The target is a ribosomal protein S18 acetylase RimI-like enzyme from Alphaproteobacteria.

Target sequence, possibly a single domain: MPEAITTRRLTRETAGLLENIADEVFDDEISVQRLKAYLESPGHLMILAVCGKQVIGQIAAYVHRHPDQASDVYIDNLGVAPPFQRRGVARRLVDEVLAWGKTLGCDQAWVVTDPENHAARALYEGRGAAAEPIVMFSYKL

Starting nanobody, numbered sequentially along the chain: QVQLVESGGALVQPGGSLRLSCAASGFIDDFFVMRWYRQAPGKEREWVAGMYSGSIYTSYEDSVKGRFTISRDDARNTVYLQMNSLKPEDTAVYYCNVQDDGSYWGQGTQVTVSS

Every structure and binding effect described here comes from computation, and none has been measured.

## Design 1: V33T and S55R

Together, V33T and S55R are predicted to weaken binding sharply. In the starting nanobody, Val33 in CDR1 rests against the target's Val32, and Ser55 in CDR2 hydrogen-bonds to the backbone of the target's Glu13 and Gly16. The variant has no reliable pose, so its contacts are unknown. Arginine may be too bulky so near the target's backbone, but either replacement could be responsible. The starting design remains the current lead.

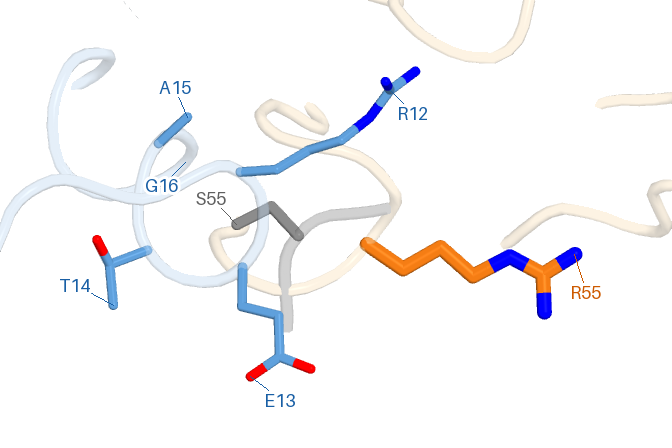
S55R laid onto the starting pose near target residues Arg12 to Gly16, with the old side chain gray, the new one orange and the target's residues blue. The close-ups each come from a single predicted structure, whose polar contacts are dashed; the description keeps to bonds found in a majority of the models.

## Design 2: S59Y

S59Y is computed to be favorable. Ser59 in CDR2 only grazes the target, whereas tyrosine lies against the target's Glu19, Asn20 and Lys53 and hydrogen-bonds to the Lys53 backbone. The binder's neighboring Thr58 also gains a backbone hydrogen bond to Lys53, while its Ser55 loses the bonds to Glu13 and Gly16. The ring's longer reach seems to more than repay that loss, and this design becomes the current lead.

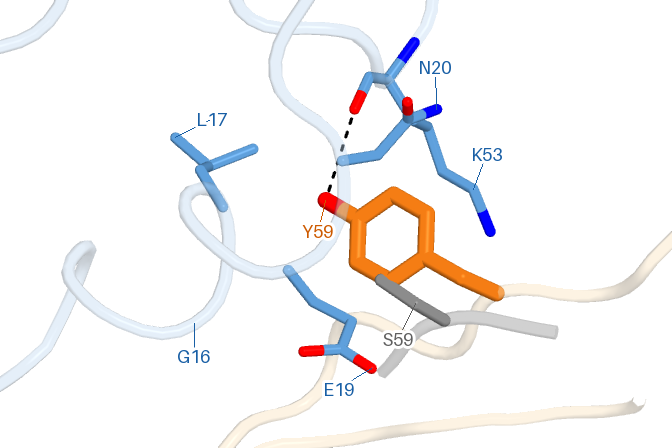
S59Y beside the target's Gly16, Glu19, Asn20 and Lys53.

## Design 3: Y52F and Y59S

This pair is predicted to weaken binding. In CDR2, Phe52 covers much the same surface as Tyr52, keeping the target's Gly16, Glu19 and Leu35 and trading Leu18 for Ala15. Serine at 59 gives up the target's Asn20 and Lys53, and the binder's Thr58 bond goes too, although its Ser55 bonds return. Undoing the previous gain is the likelier cause, but the hydroxyl missing from Phe52 could also matter.

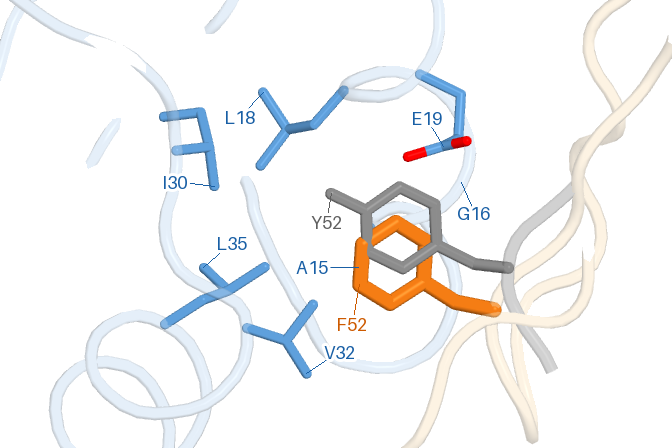
Y52F among the target's Ala15, Gly16, Leu18, Glu19 and Leu35.

## Design 4: Y57W

A large loss of binding is predicted for Y57W. Tyr57 in CDR2 hydrogen-bonds to the target's Arg8 and sits against its Gly16 and Leu17. Tryptophan is larger and lacks that hydroxyl, so it may fit poorly in this version of the binder. With no dependable pose for the variant, this is only a guess, and the current lead keeps Tyr57.

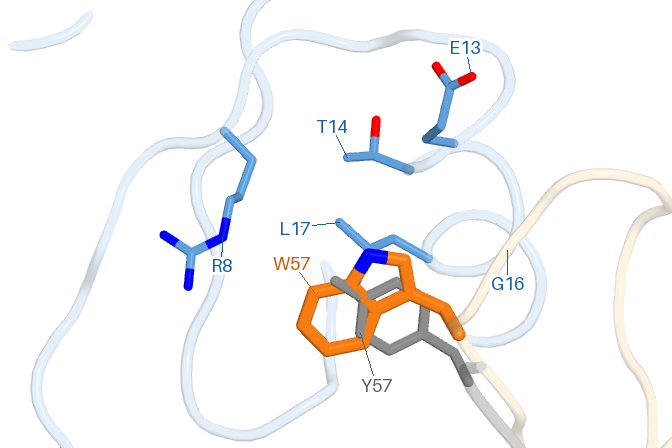
Y57W near the target's Arg8, Thr14, Gly16 and Leu17.

## Design 5: D29S and Y59S

Combining D29S with Y59S is computed to be unfavorable. Asp29 in CDR1 forms a salt bridge with the target's Lys36, which the neutral serine hardly reaches. Ser59 hydrogen-bonds to the backbone of the target's Gly16, but the tyrosine's contacts with Glu19, Asn20 and Lys53 disappear. Either loss could explain the result, and neither replacement is kept.

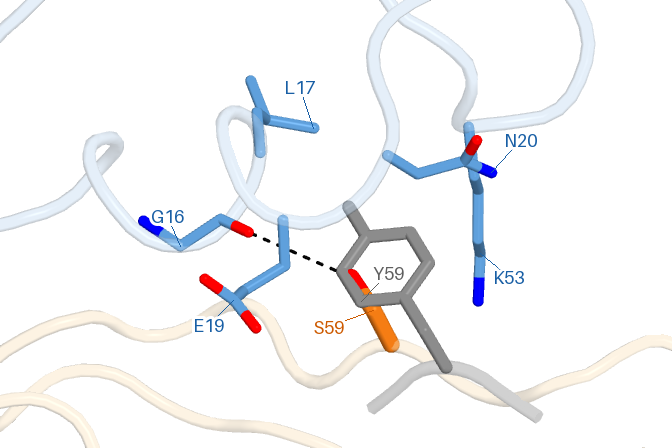
Y59S with the target's Gly16, Glu19, Asn20 and Lys53.

## Design 6: Y52W and D100S

Y52W with D100S is predicted to strengthen binding. Trp52 keeps contact with the target's Gly16, Glu19 and Leu35, exchanges Leu18 for Ala15 and Val32, and adds a hydrogen bond to Glu19. An indole suits such a site, offering a broad nonpolar face and an NH donor for a carboxylate.

Position 100 in CDR3 only skims the target's Val32 and Gln33 with either side chain. The contacts point toward tryptophan, though removing a negative charge might also help. Both replacements enter the current lead.

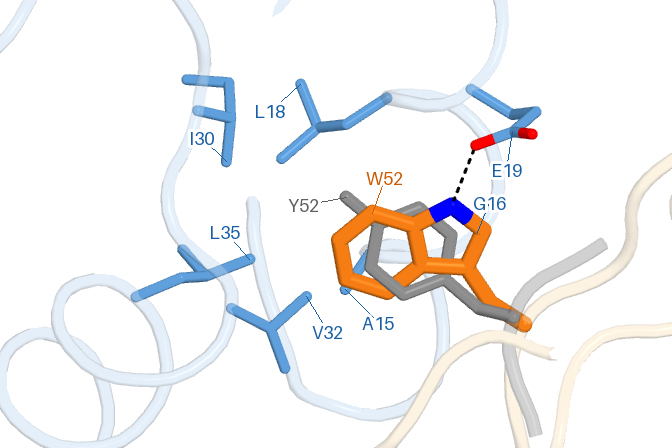
Y52W among the target's Ala15, Gly16, Glu19, Val32 and Leu35.

## Design 7: I56V

I56V leaves predicted binding about the same. In the current lead, Ile56 in CDR2 makes no lasting contact with the target, and valine makes none either. Trimming one carbon from such a side chain probably goes unnoticed at the interface. Ile56 stays.

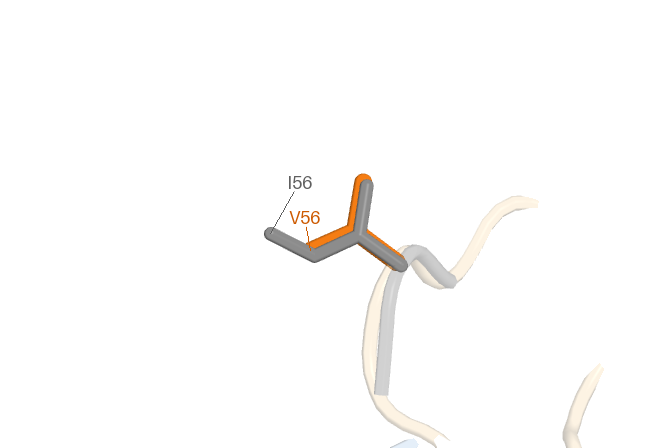
I56V, with no target residue close enough to be drawn.

## Design 8: D29S

On its own, D29S is computed to be neutral. The binder again loses its salt bridge to the target's Lys36, perhaps cheaply because water competes well for exposed charges. This suggests that Y59S drove the loss in design 5, although the current lead has changed since then. Asp29 is retained.

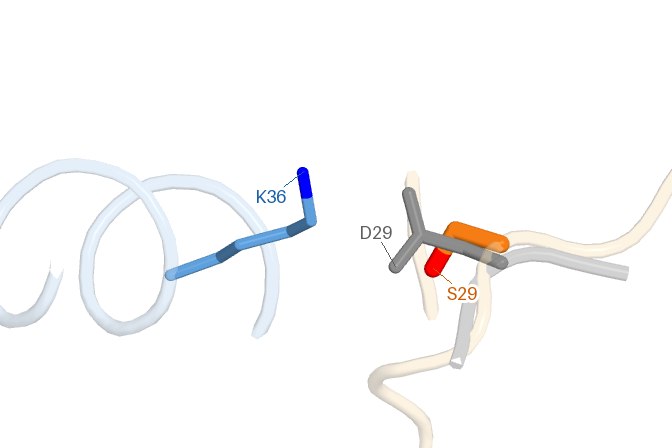
D29S next to the target's Lys36.

## Design 9: F31L and D101N

Little change in binding is predicted for F31L with D101N. Phe31 in CDR1 nestles among the target's Arg12, Ala15, Val32, Leu35, Lys36 and Leu39. Leucine lets go of Ala15 and Leu39 but holds the rest, so a smaller hydrophobic side chain appears adequate. Position 101 in CDR3 merely brushes the target's Gln33, before and after. The current lead is unchanged.

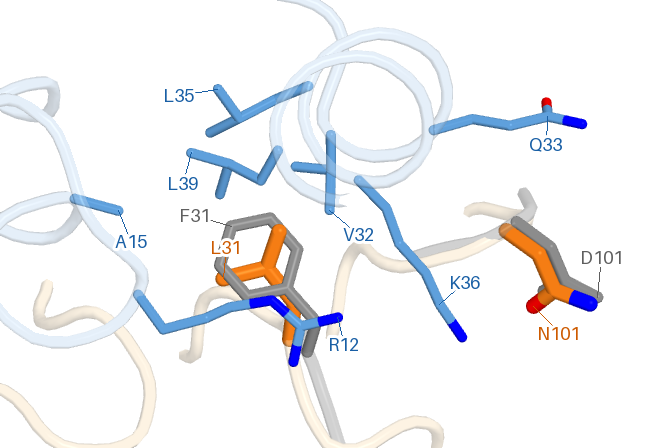
F31L and D101N with the target's Arg12, Val32, Gln33, Leu35, Lys36 and Leu39.

## Design 10: V33A and Y57W

V33A and Y57W together are computed to be favorable. Tyr57 has been touching the target's Leu17 and hydrogen-bonding to Arg8. Trp57 gives up that bond but spreads across Arg8, Thr14, Gly16, Leu17 and Lys53, where a wide ring can lie against the long side chains of arginine and lysine. The binder's position 33 stays at the margin of the target's Glu19 and Val32.

The same Y57W was strongly unfavorable in the prediction for design 4. The binder now also carries Ala33, Trp52 and Ser100, so the value of Trp57 seems to depend on context, though the contacts do not reveal which difference matters. This design becomes the current lead.

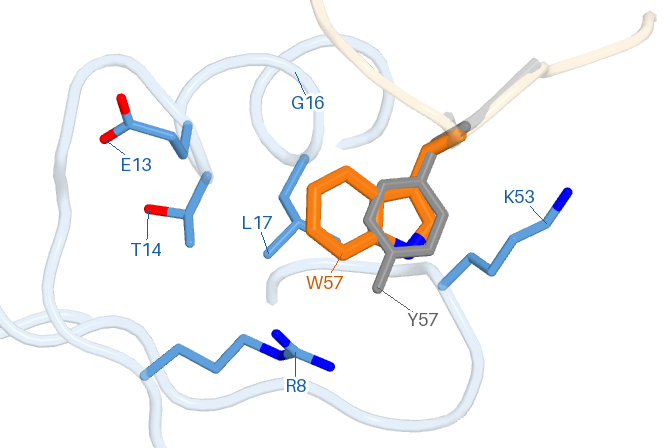
Y57W against the target's Arg8, Thr14, Gly16, Leu17 and Lys53.

## Design 11: W52Y and Y59S

These two reversions are predicted to weaken binding greatly. Tyr52 touches the same target residues as Trp52 but lacks its hydrogen bond to Glu19, and Ser59 no longer reaches the target's Asn20 or Lys53. The binder also loses hydrogen bonds from framework Trp47 to Glu19 and from Thr58 to Lys53. Its Ser55 bonds re-form, apparently without compensating. The damage cannot be divided between the replacements, and both are dropped.

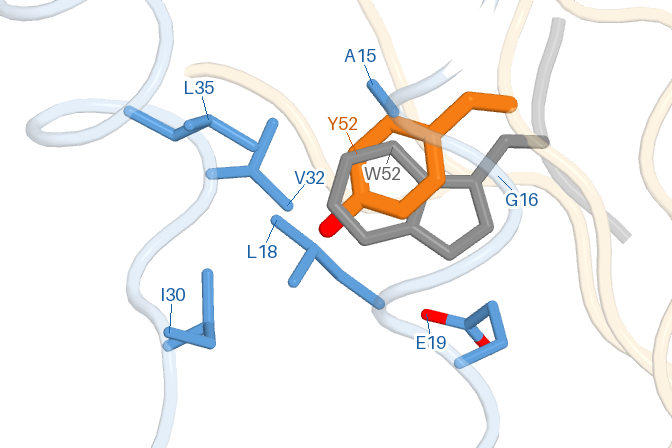
W52Y among the target's Ala15, Gly16, Glu19, Val32 and Leu35.

## Design 12: Y59S

Y59S alone is computed to be strongly unfavorable. Serine still meets the target's Glu19, but its Asn20 and Lys53 contacts vanish, as do the hydrogen bonds from the binder's Trp47 and Thr58. This replacement could therefore account for design 11 by itself. The ring at 59 seems to hold neighboring contacts in place as well as making its own, and Tyr59 stays.

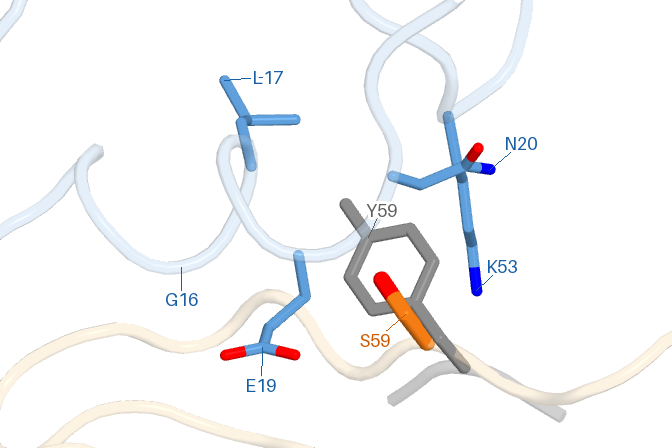
Y59S near the target's Glu19, Asn20 and Lys53.

## Design 13: S55M

The prediction for S55M is weaker binding. Ser55 has only a glancing contact with the target's Gly16 in the current lead, and methionine presses against it more fully. The contacts do not explain the loss. Together with the arginine in design 1, it hints that long side chains suit this position poorly, and serine is kept.

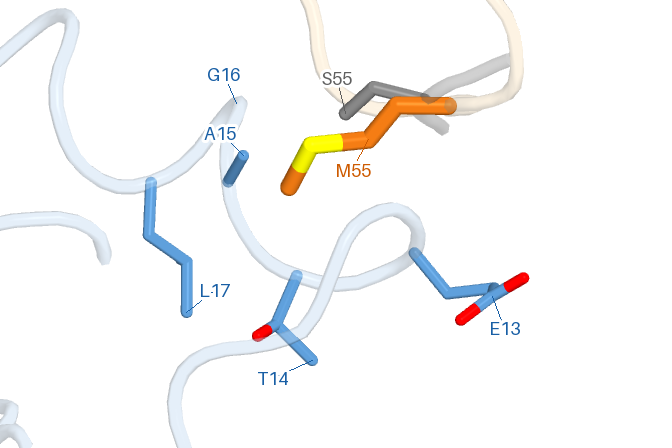
S55M alongside target residues Glu13 to Leu17.

## Design 14: G50H

G50H is predicted to weaken binding severely. Gly50 in CDR2 lies just within reach of the target's Glu19, which the binder's Arg35, Trp47, Trp52 and Tyr59 already surround. No trustworthy pose emerges for the variant, but a histidine ring plausibly crowds this arrangement. The current lead keeps its glycine.

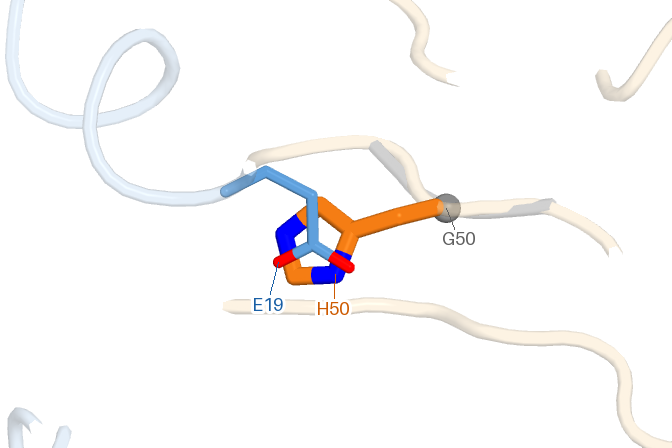
G50H laid onto the earlier design's pose, next to the target's Glu19.

## Design 15: Y59F

Y59F has essentially no computed effect on binding. Phenylalanine cannot make the tyrosine's hydrogen bond to the backbone of the target's Lys53, but it still covers Glu19, Asn20 and Lys53 and adds Gly16 and Leu17. Set beside the serine results, this suggests that the ring matters more than the hydroxyl. With no gain, Tyr59 remains.

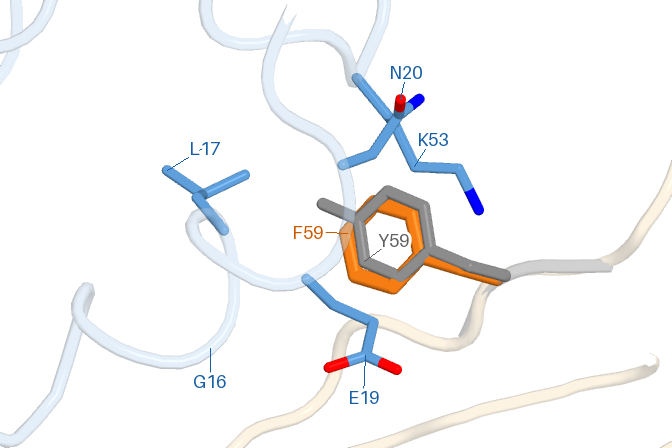
Y59F among the target's Gly16, Leu17, Glu19, Asn20 and Lys53.

## Design 16: A33R and W52Y

A33R with W52Y is computed to be highly unfavorable. The binder's Arg33 forms a salt bridge with the target's Glu19 and touches Val32. However, Tyr52 keeps only Val32 from the broad patch that Trp52 covered, and the binder's Trp57 loses the target's Thr14. Tyrosine covered that whole patch in design 11, so the long arginine may be displacing it here. The current lead takes neither replacement.

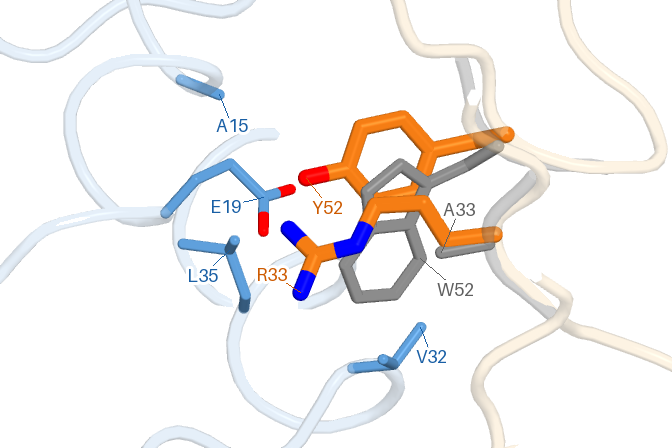
W52Y and A33R, with the old binder laid onto the new pose, near the target's Ala15, Glu19, Val32 and Leu35.

## Design 17: D30H and Y59F

A steep drop in binding is predicted for D30H with Y59F, and the variant has no credible pose. Asp30 in CDR1 forms a salt bridge with the target's Arg12, which a mostly neutral histidine could not reproduce. Since Y59F alone was tolerated in the same lead, D30H is the likelier cause, through lost charge or added bulk. Neither is kept.

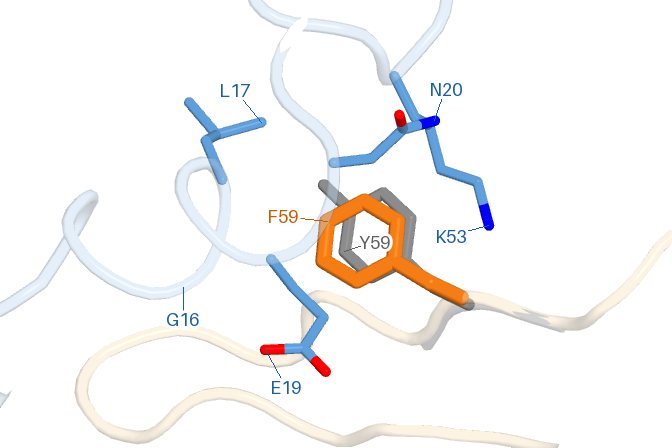
Y59F laid onto the earlier design's pose, near the target's Glu19, Asn20 and Lys53.

## The resulting binder

The best overall is design 10, which carries V33A, Y52W, Y57W, S59Y and D100S. It is predicted to bind far more strongly than the starting nanobody, and its interface is modelled with confidence.

Final sequence: QVQLVESGGALVQPGGSLRLSCAASGFIDDFFAMRWYRQAPGKEREWVAGMWSGSIWTYYEDSVKGRFTISRDDARNTVYLQMNSLKPEDTAVYYCNVQSDGSYWGQGTQVTVSS

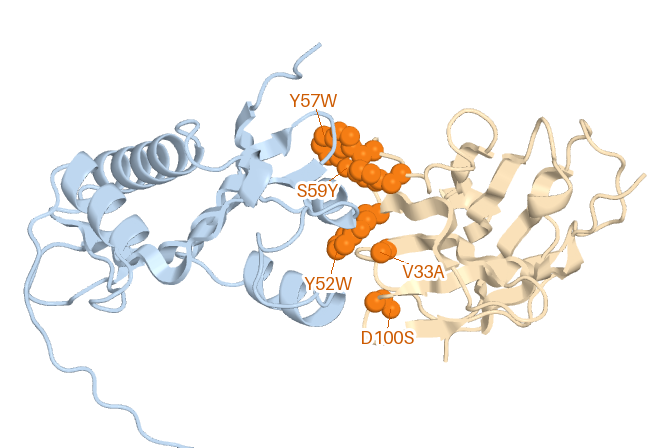
The whole final complex, with the target pale blue, the binder pale orange and the side chains that differ from the start as orange spheres.

## What this target wants

The predictions favor aromatic side chains in CDR2, spread over the target's Thr14 to Asn20 and out to Lys53. The clearest case is binder position 59, where tyrosine or phenylalanine serves and serine is costly. Tryptophans at 52 and 57 complete this surface, though each arrived with a second replacement, and Trp57 was favorable in only one of two backgrounds.

The target's Glu19 is the polar center of the modelled interface, taking a salt bridge from the binder's Arg35 and hydrogen bonds from its Trp47 and Trp52. In CDR1, the predictions support a hydrophobic residue at 31 facing the target's Val32 and Leu35, and probably an aspartate at 30 facing Arg12. The binder's Asp29 appears dispensable, and conservative replacements at 56 and 101 seem tolerated.

The main thing to avoid appears to be bulk beside the large rings. The predictions favor glycine at binder position 50, serine at 55 and probably a small residue at 33, even when a longer side chain offers a new contact or salt bridge.